A nanobody against a DUF86 domain-containing protein

The starting design is a nanobody of 113 residues with no well-defined modelled position on its target, a DUF86 domain-containing protein from Actinomycetes. All structures and effects on binding described here are computed predictions, not measurements.

Target: MSRTEPELLRTALLHLDFIDEYASMDLEQSVVVDAIALRLAGMIDALSGLPAPVLDDLFGEDWSAMRGLRNRIAHGYHLVAPEVLRITVIEELPDVREIIESRLRTS

Starting nanobody: QVQLVESGGGLVQPGRSLRLSCAASGYRLFSNYMAWYRQAPGKQRELVASILSNGSTNYADSVKGRFTISRDNGKNTVYLQMNSLKPEDTAVYYCNVFDSDYWGQGTQVTVSS

Backbone model:
């Protein structure tokens, strides 16, 4: 029984909500950064359940970079350094959230 | 479509300089990390230098003090200034965005006397 597109999108938003909560904490603490990394992986895993055409519509070629991030987390890598995670949270995730929310509003 | 276009390579004598450029198009997000890699014949592709959108840089030990990475965030363009080139710098140089699966054709740098 496959999860529906709205279910997968809402699951990704749940992970983003946790990341927003963690980002208000002390990002110098490794436990906070590790929690963010795990939630990033959870978000990307939820999105990976979507059909390829849907992922292409939402993210285009950026999806390959998101998969790369997920693979690094899965293999025990951080995405290079905690600073990369901090910048991703600040610079990239607001737009990811808007893309997902916009899709839910129109589906 | 994502396109990564490396340029600026060539044949130069040891001790000379080259400036590489990479234009990345098709990315709207996740371009906060860009990097240069190189691959010499018979060797694995290796990281040379990386740069974050906030300007922070990292270098392989073999190129520290000789190479400088920089970027133009408005154009998603990354540069590699290579000074004091050595024969061991001979390789095809590639840029990449955030561990993406997309790779360009690269640009050949050959350093020989």
């Amino acid at each position: 029984m496959s999860r529906t597109e709205p279910e997968l999108l809402r699951t990704a938003l749940l992970h983003l909500d946790f990341i927003d909560e963690y980002a208000s904490m002390d990002l110098e603490q490794s436990v906070v950064v590790d929690a963010i990394a795990l939630r990033l992986a959870g978000m990307i895993d939820a999105l990976s359940g979507l059909p390829a055409p849907v992922l292409d519509d939402l993210f285009g070629e950026d999806w390959s970079a998101m998969r790369g991030l997920r693979n690094r987390i899965a293999h025990g890598y951080h995405l290079v350094a905690p600073e990369v995670l901090r910048i991703t949270v600040i610079e990239e995730l607001p737009d990811v959230r808007e893309i997902i929310e916009s899709r839910l509003r129109t589906s | 479509q994502v396109q990564l276009v490396e340029s600026g390579g060539g044949l130069v004598q040891p001790g000379r300089s080259l400036r590489l450029s990479c234009a990345a198009s098709g990315y709207r997000l996740f371009s906060n990390y860009m990097a240069w890699y190189r691959q010499a014949p018979g060797k694995q592709r290796e990281l040379v230098a990386s740069i974050l959108s906030n300007g922070s840089t990292n270098y392989a030990d073999s190129v520290k003090g000789r190479f400088t990475i920089s970027r133009d965030n408005g154009k998603n363009t990354v540069y590699l200034q290579m000074n004091s080139l050595k024969p061991e710098d001979t390789a095809v140089y590639y840029c990449n965005v955030f561990d993406s699966d997309y790779w360009g054709q690269g640009t050949q740098v050959t350093v020989s006397s």

Residues are numbered sequentially along each chain, not by an antibody convention. Every substitution is in the nanobody, and each mutant is built on the parent sequence, meaning the best design so far. Where a design has no reliable placement, its contacts cannot be assigned.

The first mutant, L52A, trims a CDR2 leucine to a methyl group. As long as L52A is included, the binder is predicted to track the parent sequence closely. The alanine makes no consistent contact with the target, and the leucine probably contributes little in this background. The parent sequence is kept.

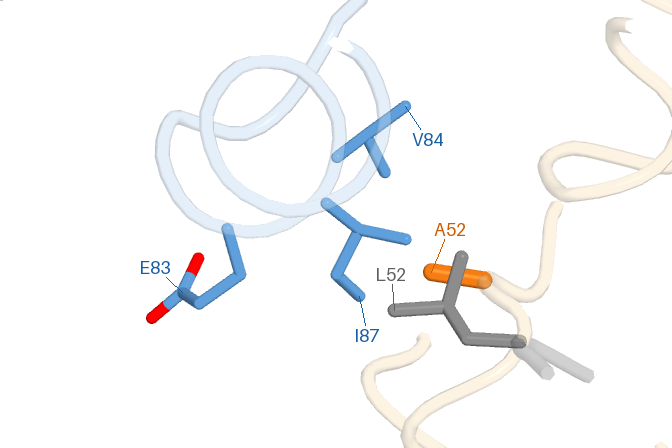
L52A beside target E83, V84 and I87, with the old side chain gray, the new one orange and target residues blue. These views use one predicted model apiece and draw its polar contacts as dashes; some don't hold up in repeat predictions, and the text doesn't count them.

Y33S+Y102Q replaces tyrosines in CDR1 and CDR3 with smaller polar residues. Swapping in the pair is expected to leave the nanobody a weaker binder. The mutant has no settled placement, so the loss cannot be traced to either ring.

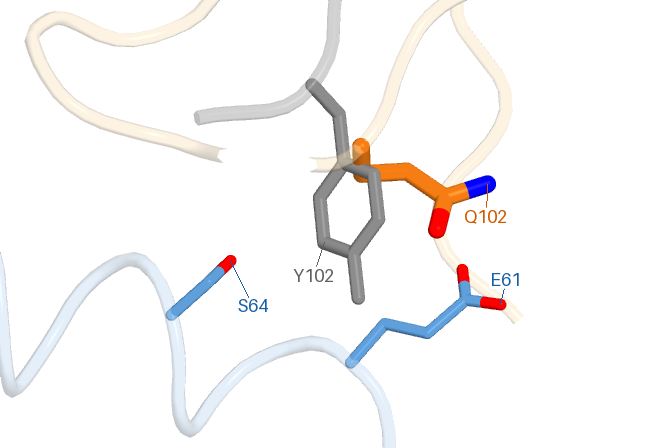
Y102Q with target E61 and S64.

L29F exchanges a branched CDR1 side chain for a larger aromatic one. Against the target, the L29F form is predicted to perform worse than the parent sequence. The ring may be harder to accommodate, though no dependable contacts confirm this.

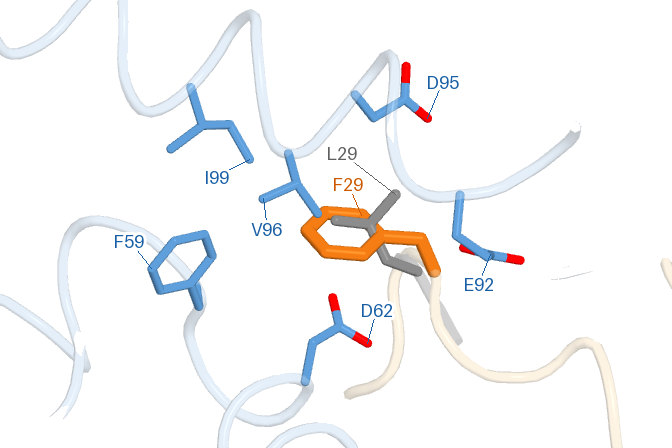
L29F among target F59, D62, E92, D95, V96 and I99.

F98R puts a long, positively charged side chain in place of a CDR3 phenylalanine. Under F98R, predicted affinity goes down. Placement stays uncertain, but burying a charge is costly, which could matter if this position faces a nonpolar surface.

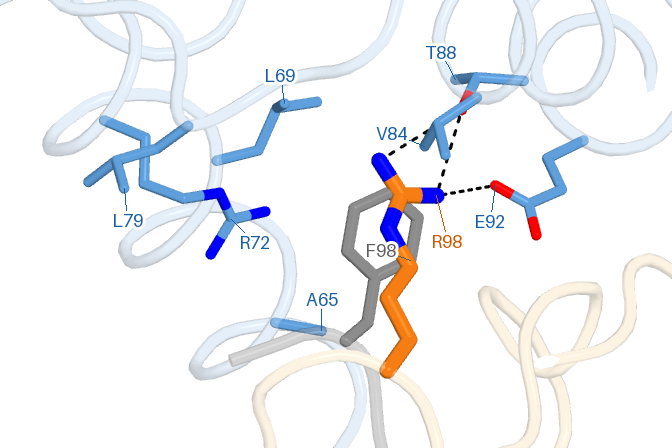
F98R with target residues including A65, L69, R72 and V84.

S56N+F98Y introduces an amide in CDR2 and adds a hydroxyl to the CDR3 ring. With both included, the binder is expected to stay level with the parent sequence. It remains poorly located, and these conservative substitutions may simply alter too little. Neither is carried forward.

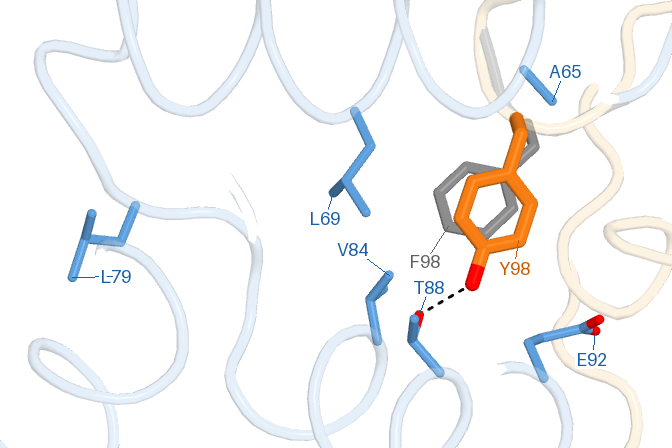
F98Y with target residues including A65, L69, V84 and T88.

F98D places a short, negatively charged side chain at the same CDR3 position. Swapping it in weakens predicted binding. No reliable contacts emerge, but the losses with both charges suggest that position 98 prefers an uncharged residue.

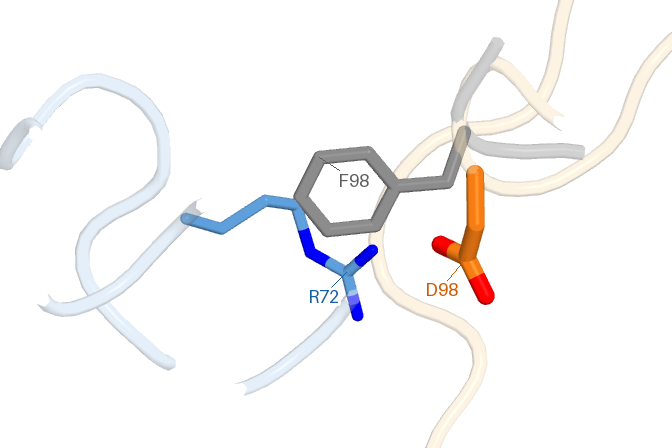
F98D and target R72, with the old binder laid onto the new pose.

Y33T+L52I installs beta-branched residues in CDR1 and CDR2. This form is computed to perform worse against the target than the parent sequence. Removing the tyrosine ring is the larger chemical change, but without a defined interface the two effects cannot be separated.

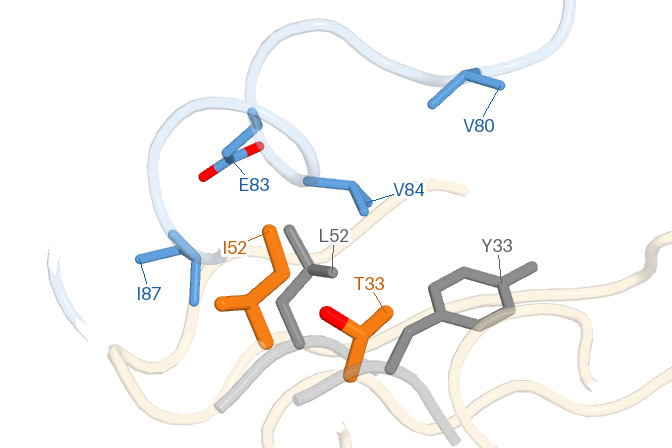
Y33T+L52I with target V80, E83, V84 and I87.

F98P+Y102Q replaces two aromatic residues in CDR3 with proline and glutamine. Under this pair, modelled affinity falls. Proline restricts the backbone and might distort the loop, although the complex is unresolved and the glutamine could equally be responsible.

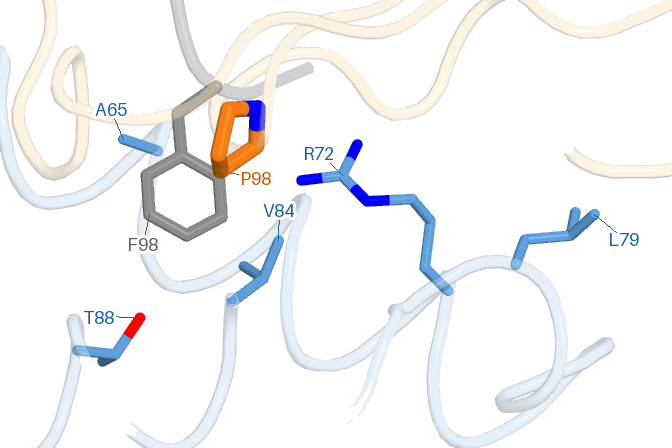
F98P with target A65, R72, L79, V84 and T88.

L29F+D101E combines the CDR1 phenylalanine with a longer acidic side chain in CDR3. As long as both are present, the binder is predicted to underperform the parent sequence. There are no trustworthy contacts to interpret, but the result agrees with that of L29F alone.

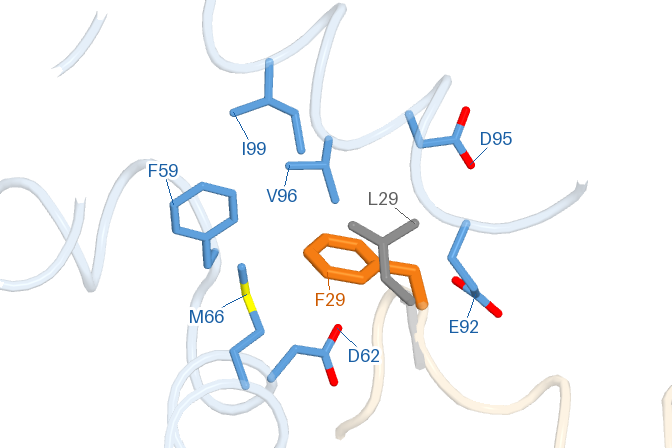
L29F with target residues including D62, M66, D95 and V96.

Y27P removes an aromatic ring and a backbone hydrogen-bond donor from CDR1. Swapping in the proline is expected to give a weaker binder. Its position on the target is undetermined, and either the missing ring or a stiffer loop could be the cause.

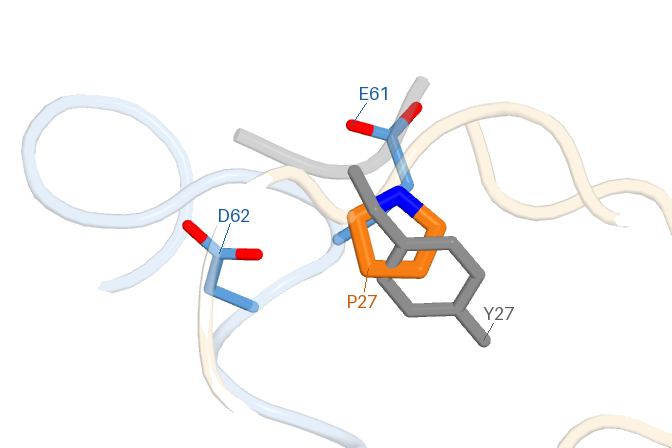
Y27P with target E61 and D62.

F98L+Y102D gives CDR3 a branched aliphatic residue and an extra negative charge. Against the target, this form is predicted to fare worse than the parent sequence, which is still the starting design. The mutant also lacks a clear placement, and the pairing prevents a verdict on leucine itself.

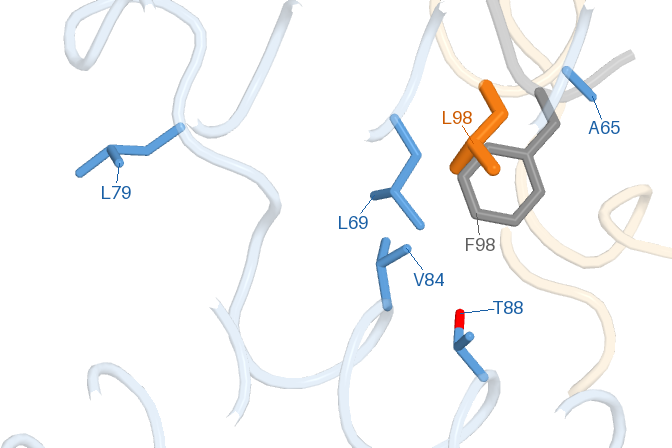
F98L with target A65, L69, L79, V84 and T88.

S31T+F98M adds a methyl group in CDR1 and replaces the CDR3 ring with a flexible thioether. Under S31T+F98M, predicted affinity goes up, and the mutant becomes the parent sequence. The nanobody now takes a definite position on the target's helices. Its M98 rests against target A65 and L69, while its T31 only grazes target E92. Methionine plausibly adapts to this nonpolar patch better than a rigid ring or a charged group, though neither substitution is tested alone.

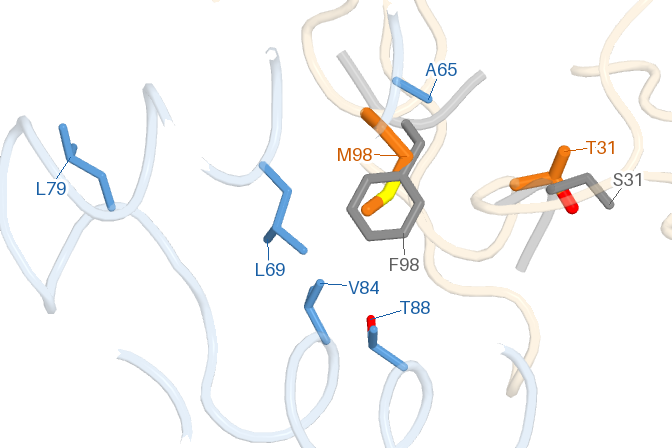
S31T+F98M with target A65, L69, L79, V84 and T88.

L29R+Y33I alters two CDR1 residues. In the parent sequence, L29 lies against target D62 and D95 and makes a backbone hydrogen bond to D62, while Y33 leans on target R72 and V84. With this pair included, the binder is predicted to fall behind the parent sequence, which is retained. The defined placement disappears. Arginine might seem suited to such acidic neighbors, but any attraction apparently fails to repay the packing of the leucine, the tyrosine or both.

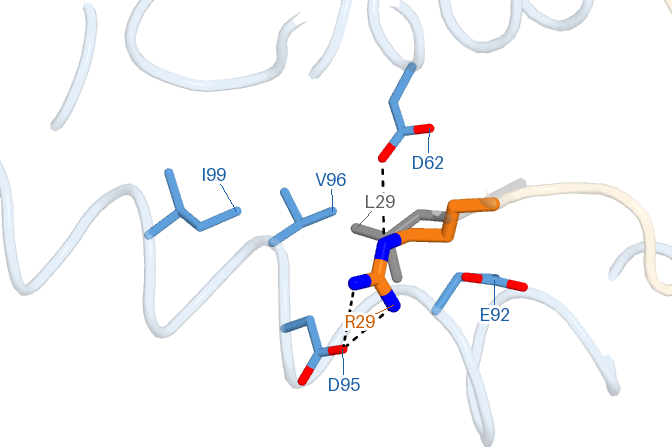
L29R with target D62, E92, D95, V96 and I99.

F30G+M98F removes a CDR1 side chain and restores the original CDR3 phenylalanine. Binder F30 nestles among target A65, M66, T88, E92 and V96, with a backbone hydrogen bond to E92, and binder M98 covers target A65 and L69. Swapping in the pair is predicted to leave a far weaker binder, and it is discarded. The nanobody again has no settled position. Glycine probably empties a well-filled site and loosens the loop, but losing the methionine may contribute too.

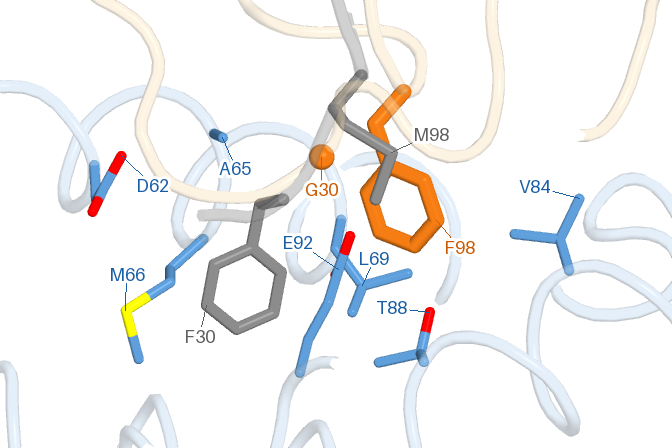
F30G+M98F with target residues including A65, M66, L69, T88 and E92.

Y102R replaces a CDR3 tyrosine that hydrogen-bonds to target E61 and touches both E61 and S64. Against the target, the Y102R form is predicted to perform far better than the parent sequence, and takes its place. The arginine forms a salt bridge with target E61 and keeps the contact with S64. Elsewhere, binder Y27 gains a hydrogen bond to target S64, binder F30 reaches target L69, and binder M98 reaches target V84. The charge pair likely anchors CDR3 and helps both loops seat more closely.

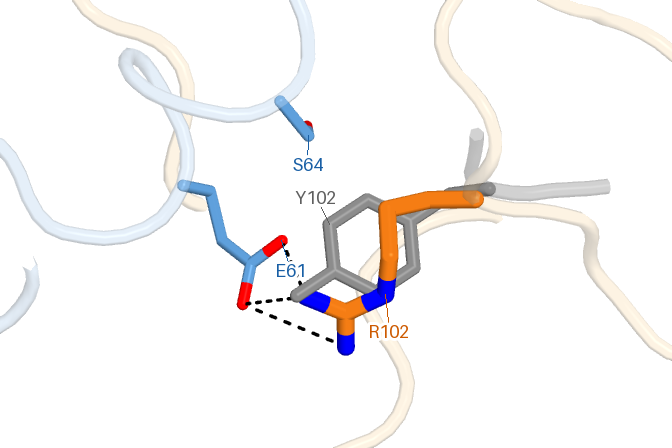
Y102R with target E61 and S64.

R28H+L52I changes CDR1 and CDR2. Binder R28 forms a salt bridge and a backbone hydrogen bond with target D62, and binder L52 sits against target E83 and V84. Under R28H+L52I, predicted affinity rises, and both substitutions are kept. The histidine retains the backbone bond without the salt bridge, and the isoleucine touches only target V84. These contacts do not explain the gain, which cannot be assigned to either substitution, but they suggest that this salt bridge is dispensable.

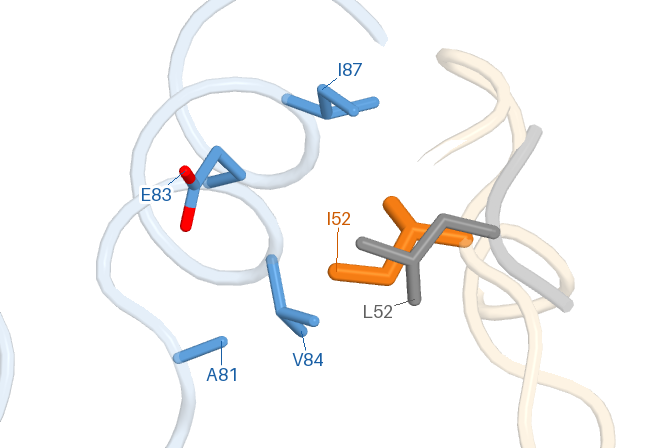
L52I with target A81, E83, V84 and I87.

The best design overall is R28H+S31T+L52I+F98M+Y102R. It has a well-defined modelled interface and is predicted to bind far better than the starting nanobody.

Final nanobody: QVQLVESGGGLVQPGRSLRLSCAASGYHLFTNYMAWYRQAPGKQRELVASIISNGSTNYADSVKGRFTISRDNGKNTVYLQMNSLKPEDTAVYYCNVMDSDRWGQGTQVTVSS

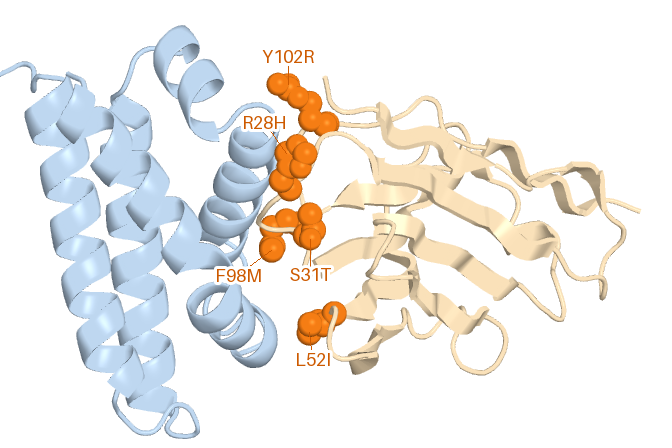
The whole final complex, with the target pale blue, the binder pale orange and side chains that differ from the start as orange spheres.

The predictions favor a binder that covers the nonpolar center of this helical surface with CDR1 and CDR3. That means an aromatic residue at binder position 30 against target A65, M66, L69, T88 and V96, and a flexible, uncharged methionine at position 98 against target A65, L69 and V84. Around them, binder Y27, L29 and Y33 add packing, and binder N32 hydrogen-bonds to target T88. The backbone of binder residues 28 to 31 bonds to target D62 and E92, so the shape of CDR1 probably matters alongside its side chains. CDR2 contributes contacts from I52 and N54 to target V84 and I87, respectively.

At the rim, the predictions favor complementary charges in CDR3. The clearest case is arginine at binder position 102 opposite target E61, even with the like-charged target R67 nearby, while binder D99 and D101 pair with target R72 and R67. They disfavor a charge at binder position 98, phenylalanine at 29 and proline at 27. On the less direct evidence of paired substitutions, they also disfavor removing the rings at 30 and 33, or placing glutamine or aspartate at 102.